# Recognition of a bacterial immunity protein by a nanobody

The target, a bacterial Immunity protein 63 domain-containing protein: MNSHSLSEIKREIEQIGRRLGCPRNCLPTFGFSEDFGCPHIEVNASGLHYVVVERGVELERKTTHDLNDLLYIVFEAVTFSMAGDYELKHRIPGQDSRRILFRRQLELLGSVDADWVTRLRQDQHKILACNPFNDGVESAR

The starting nanobody: QVQLQESGGGLVQAGGSLRLSCAASGSILSRAWVGWYRQAPGKQREFVAISSGKLTVYAGSVKGRFTISRDNAKNTVYLQMNSLEPEDTAVYYCNVFRRYINYWGQGTQVTVSA

Here is the predicted structure of the unmutated complex.
Amino acid sequence: MNSHSLSEIKREIEQIGRRLGCPRNCLPTFGFSEDFGCPHIEVNASGLHYVVVERGVELERKTTHDLNDLLYIVFEAVTFSMAGDYELKHRIPGQDSRRILFRRQLELLGSVDADWVTRLRQDQHKILACNPFNDGVESAR
Amino acid sequence: QVQLQESGGGLVQAGGSLRLSCAASGSILSRAWVGWYRQAPGKQREFVAISSGKLTVYAGSVKGRFTISRDNAKNTVYLQMNSLEPEDTAVYYCNVFRRYINYWGQGTQVTVSA
């Protein structure tokens, strides 16, 4: 059923992580959970799974049969984490942090795959439609 | 549905210490940026401390005196505040940023008397 082994997926993810300059621990683990909200990859007859576990509870499971889709799921999360830390180092007081974060995330993902950039831009647009940028940190009701 | 509730505020003399806690509903803190902000009377809310778990940043005015931490098992964020000064008087707000969404608590008052 699966044309992709866990070892193959691990190599692909690690190769892309190196191209991104991904910090240690940004990547998922493969075939086992570290708990603590860290993602891991499972491969079985049901498909390719991106899984998040915290305190023994499965918080998230995204299943696909398409390796490219799995890689996007992984690297959308990886680039979000990298862009968030970048934004924190470059924070502009009084500005919605997502302005820098979203721009940086697109830049990072663009170094890997142009089609993923198009997909991410659409996803960011959907988020902003429901949660527009809000400059000034006074939005605590 | 995420809810944040701060506690541990109060009145303290200058030079004293307080520890703020922020209890989060659900398993929200994994893969999240957690932070503390404060708002003094007549001023805009300002950043105090933010942590991604790997990276921690403090406002210059509190660096070396305040420490942010988290206990994901208890789903709780902390702010240890030492060597408090009257200028630290403010309402302190807990913040969690996860999956592109900001969540805010209701705030807890900290008052530092001379």

Residues are numbered sequentially along each chain, not by an antibody scheme. The site is largely helical, with the target's hydrophobic Phe80, Leu88, Phe102 and Ile127 lying among charged residues. At the outset, the nanobody's CDR1 loop reaches target Glu54 and Phe80, CDR2 covers Asp85 and Leu88, and CDR3 extends from Glu76 to Asn131.

All structures and outcomes here are computed, so each verdict comes from a prediction rather than an assay. Every candidate is made from and compared with the reference, the best design so far. Edits always refer to nanobody residues.

1. Ser52→Arg/Leu55→Phe/Phe97→Ile is expected to reduce affinity greatly. In CDR2, Ser52 donates a hydrogen bond to target Asp85, whereas arginine only grazes it, and Phe55 leaves target Asp85, Leu88 and Lys89 for Asn25. In CDR3, Ile97 gives up most of the phenylalanine's packing. The nanobody shifts, and new contacts from its Asn102 apparently cannot compensate. The starting design remains the reference.

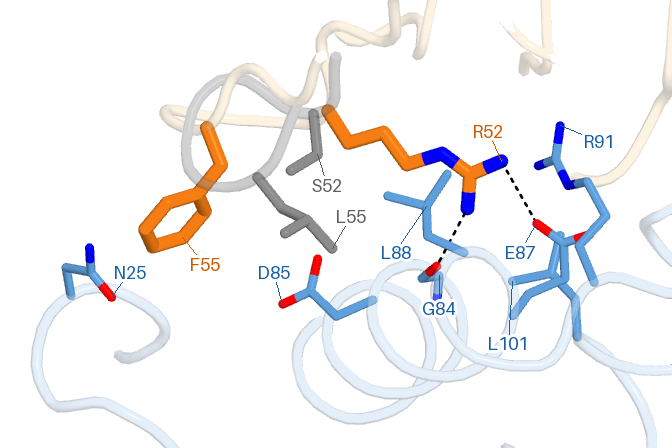
Ser52→Arg and Leu55→Phe with target Asn25, Asp85 and Leu88; old side chains are gray, new ones orange and target residues blue. Here and below, any dashes link polar atoms that lie close in one sampled model; only those that persist from model to model count as bonds in the text.

2. Ile28→Ser/Lys54→Arg/Asn102→His is expected to be a stronger binder. Three residues with little or no contact acquire polar partners on the target: Ser28 in CDR1 hydrogen-bonds to Glu54, Arg54 in CDR2 forms a salt bridge with Asp85, and His102 in CDR3 hydrogen-bonds to Ser97. Any of these could account for the gain. This candidate becomes the reference.

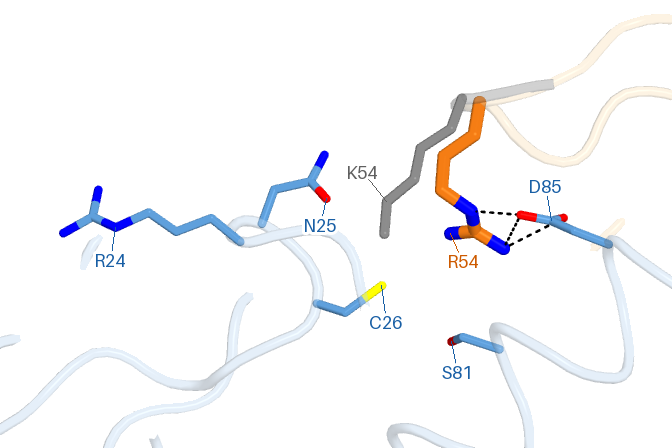
Lys54→Arg with target Asn25, Ser81 and Asp85.

3. Leu55→Ile/Phe97→Leu/Tyr100→Lys is predicted to be beneficial. At position 100 in CDR3, tyrosine's hydrogen bonds to target Glu76 and Gln105 give way to a salt bridge with Glu76, while the lysine's hydrocarbon stem still lies against target Phe80, Phe102 and Ile127. Ile55 exchanges target Lys89 for Leu88, and the smaller Leu97 keeps only target Arg98. The nanobody's His102 also gains a hydrogen bond to target Asp96. All three edits are carried forward.

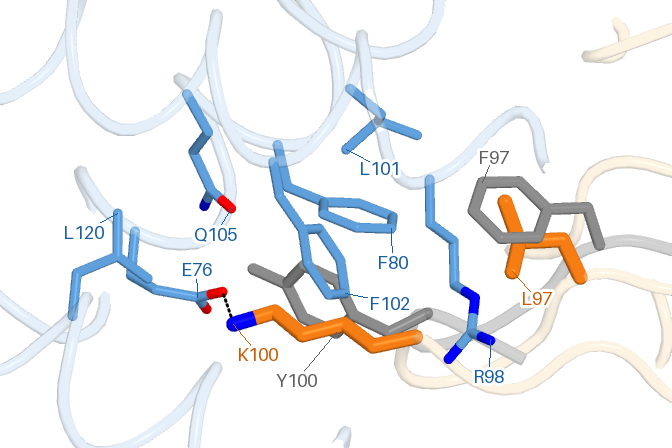
Tyr100→Lys and Phe97→Leu with target Glu76, Phe80, Arg98 and Phe102.

4. Trp33→Ile/Arg98→Lys is expected to enhance affinity. The edited residues' own contacts do not explain this: Ile33 in CDR1 loses the tryptophan's packing on target Phe80, Ser81, Gly84 and Leu88, and CDR3 position 98 has no steady partner before or after. Other residues may settle better, since the nanobody's Ile55, Leu97 and Ile101 gain target Lys89, Phe80 and Ile127, respectively. This is the new reference.

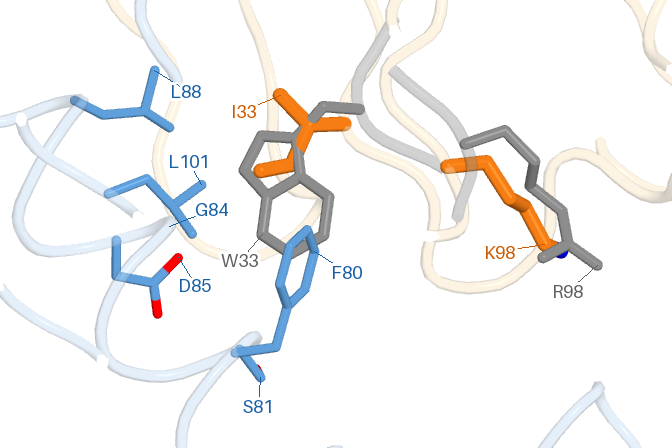
Trp33→Ile and Arg98→Lys with target Phe80, Gly84 and Leu88.

5. Ser30→Asn/Arg54→Lys/His102→Asn is less likely to bind, by the model. Lys54 preserves the salt bridge with target Asp85 but not arginine's hydrogen bonds to the side chain and backbone of target Ser81; a single amine has less scope for bridging partners than a guanidinium group. Asn30 in CDR1 loses the bond to target Glu54, and Asn102 those to Asp96 and Ser97. With three polar sites weakened together, the edits are dropped.

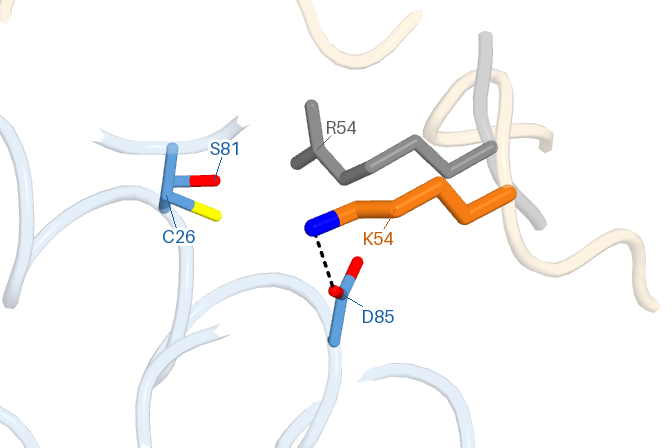
Arg54→Lys with target Cys26, Ser81 and Asp85.

6. Ser28→Phe/Ile33→Phe/Lys100→Tyr is predicted to be neutral. Phe28 replaces a hydrogen bond with packing on target Glu54, Arg55 and Leu59, and Phe33 restores aromatic contact with target Phe80, Gly84 and Leu88. Tyr100 trades the salt bridge for hydrogen bonds to target Glu76 and Gln105. The added packing may simply offset the lost interactions, which include a bond from the nanobody's Arg54 to target Ser81. The reference stands.

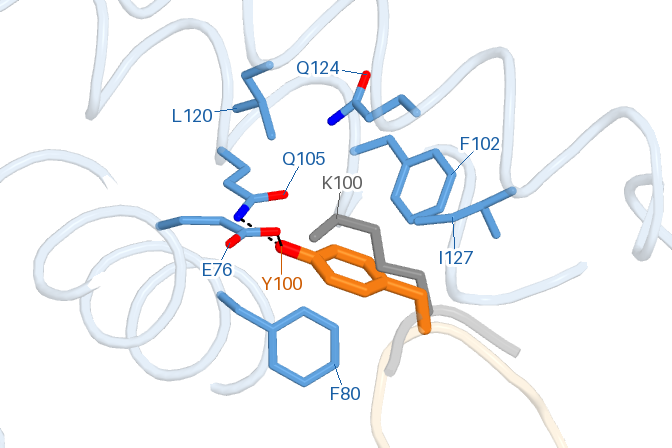
Lys100→Tyr with target Glu76, Phe80, Phe102 and Gln105.

7. Arg31→Gln/Ile33→Thr/Ser52→Arg is expected to be a weaker binder. In CDR1, Gln31 rests on target Gly37 and Thr33 makes no steady contact. Arg52 forms a salt bridge with target Asp85 and hydrogen bonds to Ser81, but the nanobody's Arg54 loses those very interactions. The two arginines appear to compete for one site, and the edits are not kept.

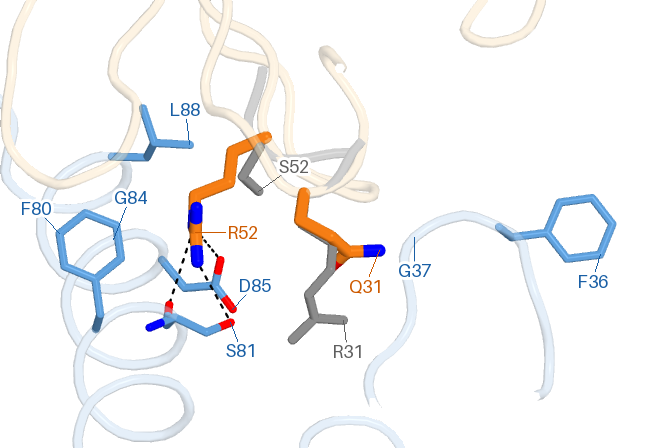
Ser52→Arg and Arg31→Gln with target Gly37, Ser81 and Asp85.

8. Ser28→Arg/Ile50→Trp/Val57→Ile is predicted to be deleterious. This is despite a new salt bridge from Arg28 to target Glu54. In CDR2, Trp50 still meets target Leu88 and Arg91, and Ile57 still meets Leu88, so the extra bulk finds no new partners. The nanobody's framework Phe47 loses target Arg91, perhaps through crowding by the tryptophan. The reference is retained.

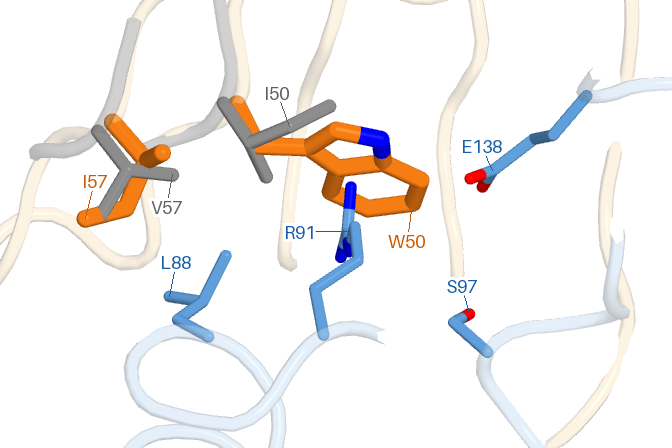
Ile50→Trp and Val57→Ile with target Leu88 and Arg91.

9. Ser28→Phe/Ile50→Ser leaves predicted affinity about the same. Phe28 again lies against target Glu54, Arg55 and Leu59, while Ser50 exchanges packing on target Leu88 and Arg91 for a hydrogen bond to Arg91. Both positions seem able to use either polar or nonpolar contact, although opposing effects could be cancelling. Neither edit is adopted.

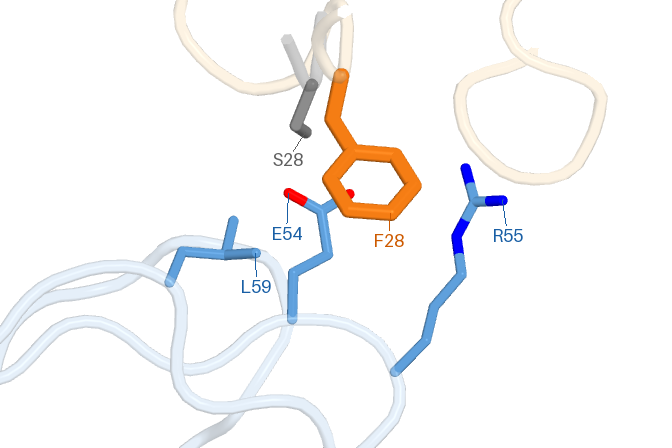
Ser28→Phe with target Glu54, Arg55 and Leu59.

10. Ile50→Val/Val57→Ile/Leu97→Met is about as likely to bind as the reference, by the model. Contact with target Arg91 passes from the shortened residue 50 to the lengthened residue 57, and both still touch target Leu88. Met97 packs against target Phe80 and Arg98 as leucine does. These conservative exchanges cover much the same surface, and the reference stays.

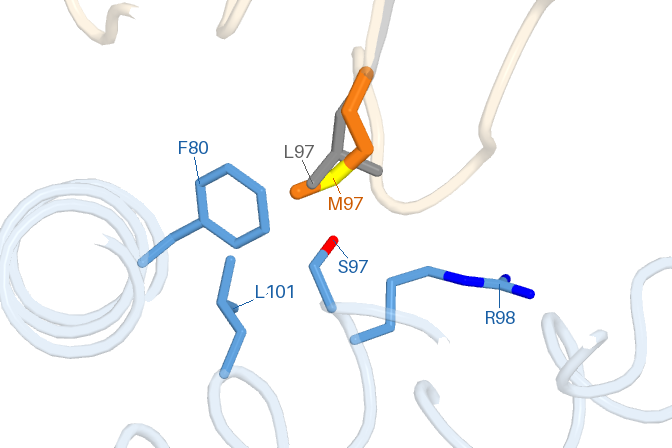
Leu97→Met with target Phe80 and Arg98.

11. Arg31→Leu/Val57→Tyr/Arg99→Thr is expected to reduce affinity. Tyr57 reaches target Arg91 but abandons Leu88, giving up a hydrophobic contact. Positions 31 and 99, the latter in CDR3, only brush the target before and after. Removing two arginines might also weaken longer-range attraction to the target's acidic groups, but the contacts do not settle the cause. The candidate is set aside.

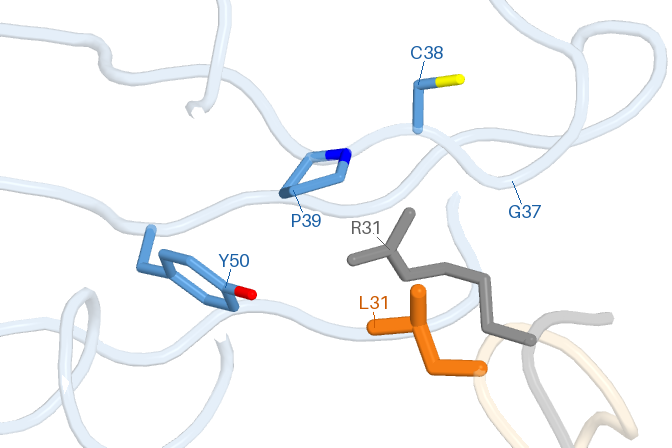
Arg31→Leu with target Gly37 and Tyr50.

12. Ser28→Pro/Ile55→Met/Leu97→Phe is expected to be a much weaker binder. Met55 keeps isoleucine's partners and Phe97 adds target Leu101, but Pro28 has no steady contact. The nanobody's Ser52 also loses target Asp85, and its Ile101 loses Ile127. Since candidates 6 and 9 give up the Ser28 hydrogen bond without net cost, proline's constraint on the loop backbone is a more plausible suspect than that lost bond. The edits are discarded.

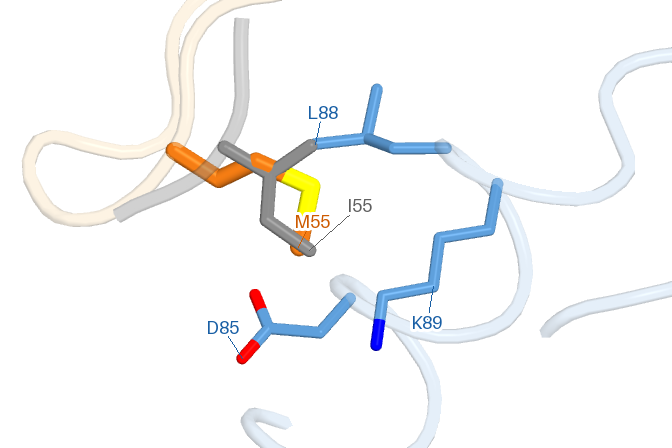
Ile55→Met with target Asp85, Leu88 and Lys89.

13. For Ser28→Thr/Val57→Thr/Ile101→Val, the predicted effect is neutral. Thr28 retains a hydroxyl for target Glu54, Thr57 resembles valine in shape and stays on target Leu88, and Val101 in CDR3 still touches target Ile127 and Asn131. The same interactions survive, and the reference is unchanged.

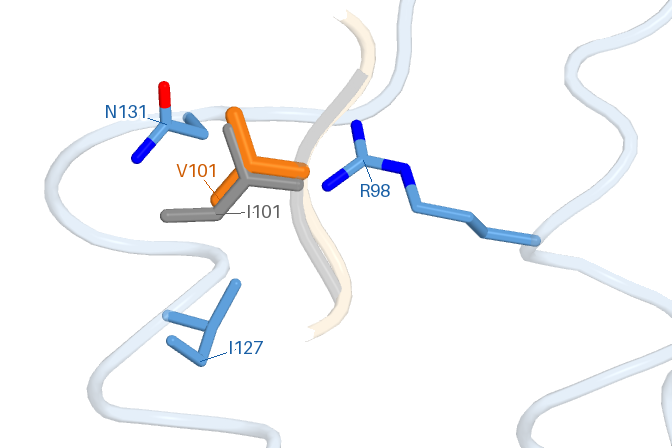
Ile101→Val with target Arg98, Ile127 and Asn131.

14. Arg54→Ser/Leu97→Arg/Arg99→Lys is far less likely to bind, by the model. No reliable binding geometry emerges, so the new contacts cannot be described. Serine cannot reproduce the salt bridge with target Asp85, and Arg97 would put a positive charge where leucine meets target Phe80 and the positively charged Arg98. Either could be damaging, and none of the edits is kept.

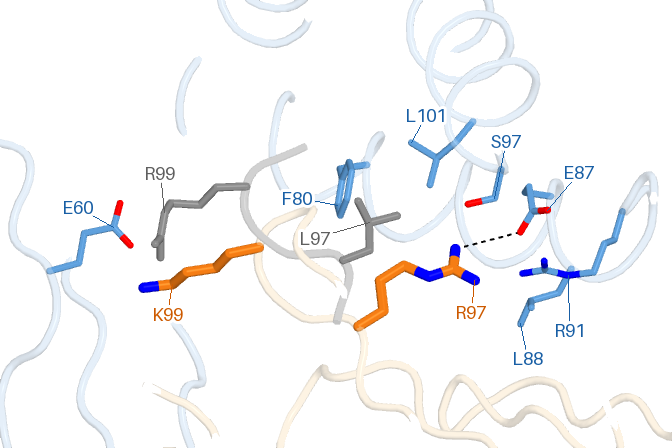
Leu97→Arg and Arg99→Lys with target Glu60, Phe80 and Leu101.

15. Ser28→Ala/Ser52→Gly/Ile101→Gly is expected to change affinity little. The trimmed residues lose hydrogen bonds to target Glu54 and Asp85 and packing on Ile127 and Asn131. The nanobody shifts, however, and its Ala24, Ser30 and Arg31 find new hydrogen bonds to target Arg55, Phe36 and Asn25, respectively. This rearrangement may compensate, so the original contacts need not be worthless. The reference holds.

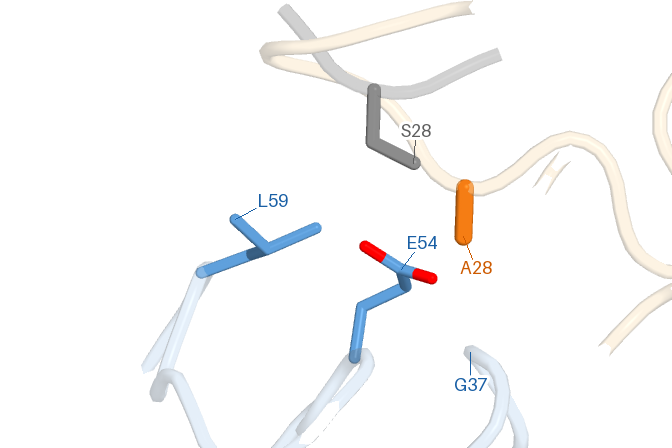
Ser28→Ala with target Gly37, Glu54 and Leu59.

16. Ile33→Phe/Arg54→Ala/Lys100→Arg is predicted to be deleterious. Phe33 packs as it does in the neutral candidate 6, and Arg100 retains both the salt bridge with target Glu76 and the surrounding hydrophobic contacts. Ala54 forfeits the bonds to target Ser81 and Asp85, making it the likeliest cause, though it is not tested alone. The edits are not carried forward.

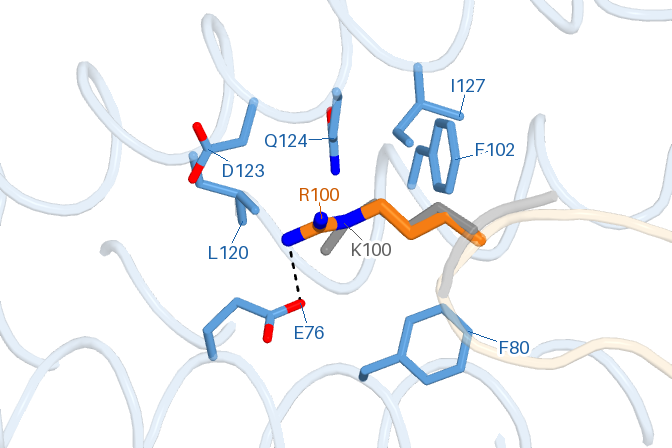
Lys100→Arg with target Glu76, Phe80, Phe102 and Ile127.

17. Ser30→Gln/Ser52→Asp/His102→Arg is expected to reduce affinity sharply. Asp52 puts a carboxylate beside target Asp85, replacing a hydrogen bond with probable repulsion. Arg102 gains a salt bridge with target Asp96 but also approaches the like charge of target Arg98. Gln30 turns from target Glu54 to the Gly37 backbone, and the nanobody's Ser28 loses Glu54 too, while its framework lets go of target Arg91. The reference is kept.

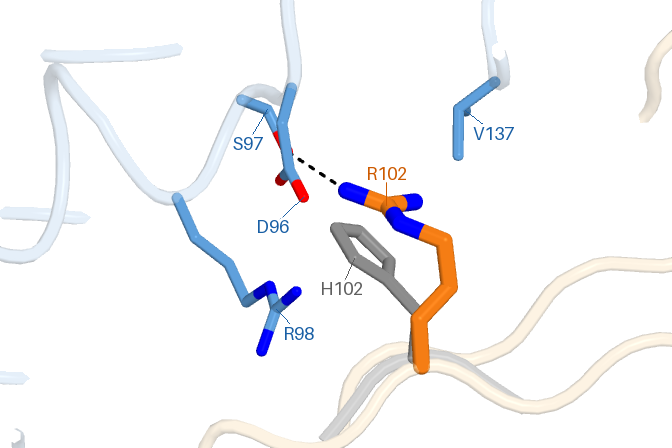
His102→Arg with target Asp96, Ser97, Arg98 and Val137.

The best design overall is candidate 4, which is expected to be a much stronger binder than the starting nanobody. It carries Ile28→Ser/Trp33→Ile/Lys54→Arg/Leu55→Ile/Phe97→Leu/Arg98→Lys/Tyr100→Lys/Asn102→His, and its interface is predicted with confidence.

Its sequence: QVQLQESGGGLVQAGGSLRLSCAASGSSLSRAIVGWYRQAPGKQREFVAISSGRITVYAGSVKGRFTISRDNAKNTVYLQMNSLEPEDTAVYYCNVLKRKIHYWGQGTQVTVSA

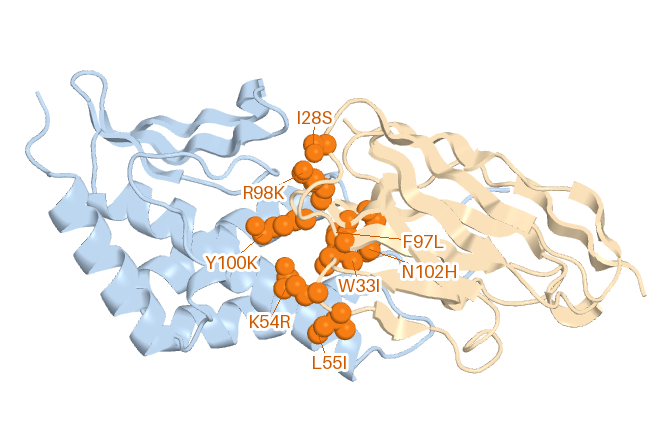
The whole final complex, with the target pale blue, the nanobody pale orange and side chains that differ from the start as orange spheres.

Because edits are tested in groups, preferences at single positions remain inferences. The predictions favor a binder that offers hydrogen-bond donors and positive charge to the target's acidic residues. Arginine at nanobody position 54 is the best-supported choice: it engages target Ser81 and Asp85 together, and every candidate that replaces it fares worse. A small, uncharged residue suits neighbouring position 52. Lysine at 100 pairs with target Glu76 while covering Phe80, Phe102 and Ile127, and tyrosine appears a workable alternative. Histidine at 102 serves target Asp96 and Ser97, and serines at 28 and 30 serve Glu54, with 28 accepting a range of substitutes.

Between these polar anchors, the predictions favor medium-sized aliphatic side chains: at 50, 55 and 57 around target Leu88, at 97 against Phe80 and Arg98, and at 101 against Ile127. They disfavor combinations with a charged residue at 52, arginine at 97 or 102 near target Arg98, proline at 28, or large aromatic rings at 50, 55 or 57. A new salt bridge is not enough if it displaces an existing one or brings like charges together.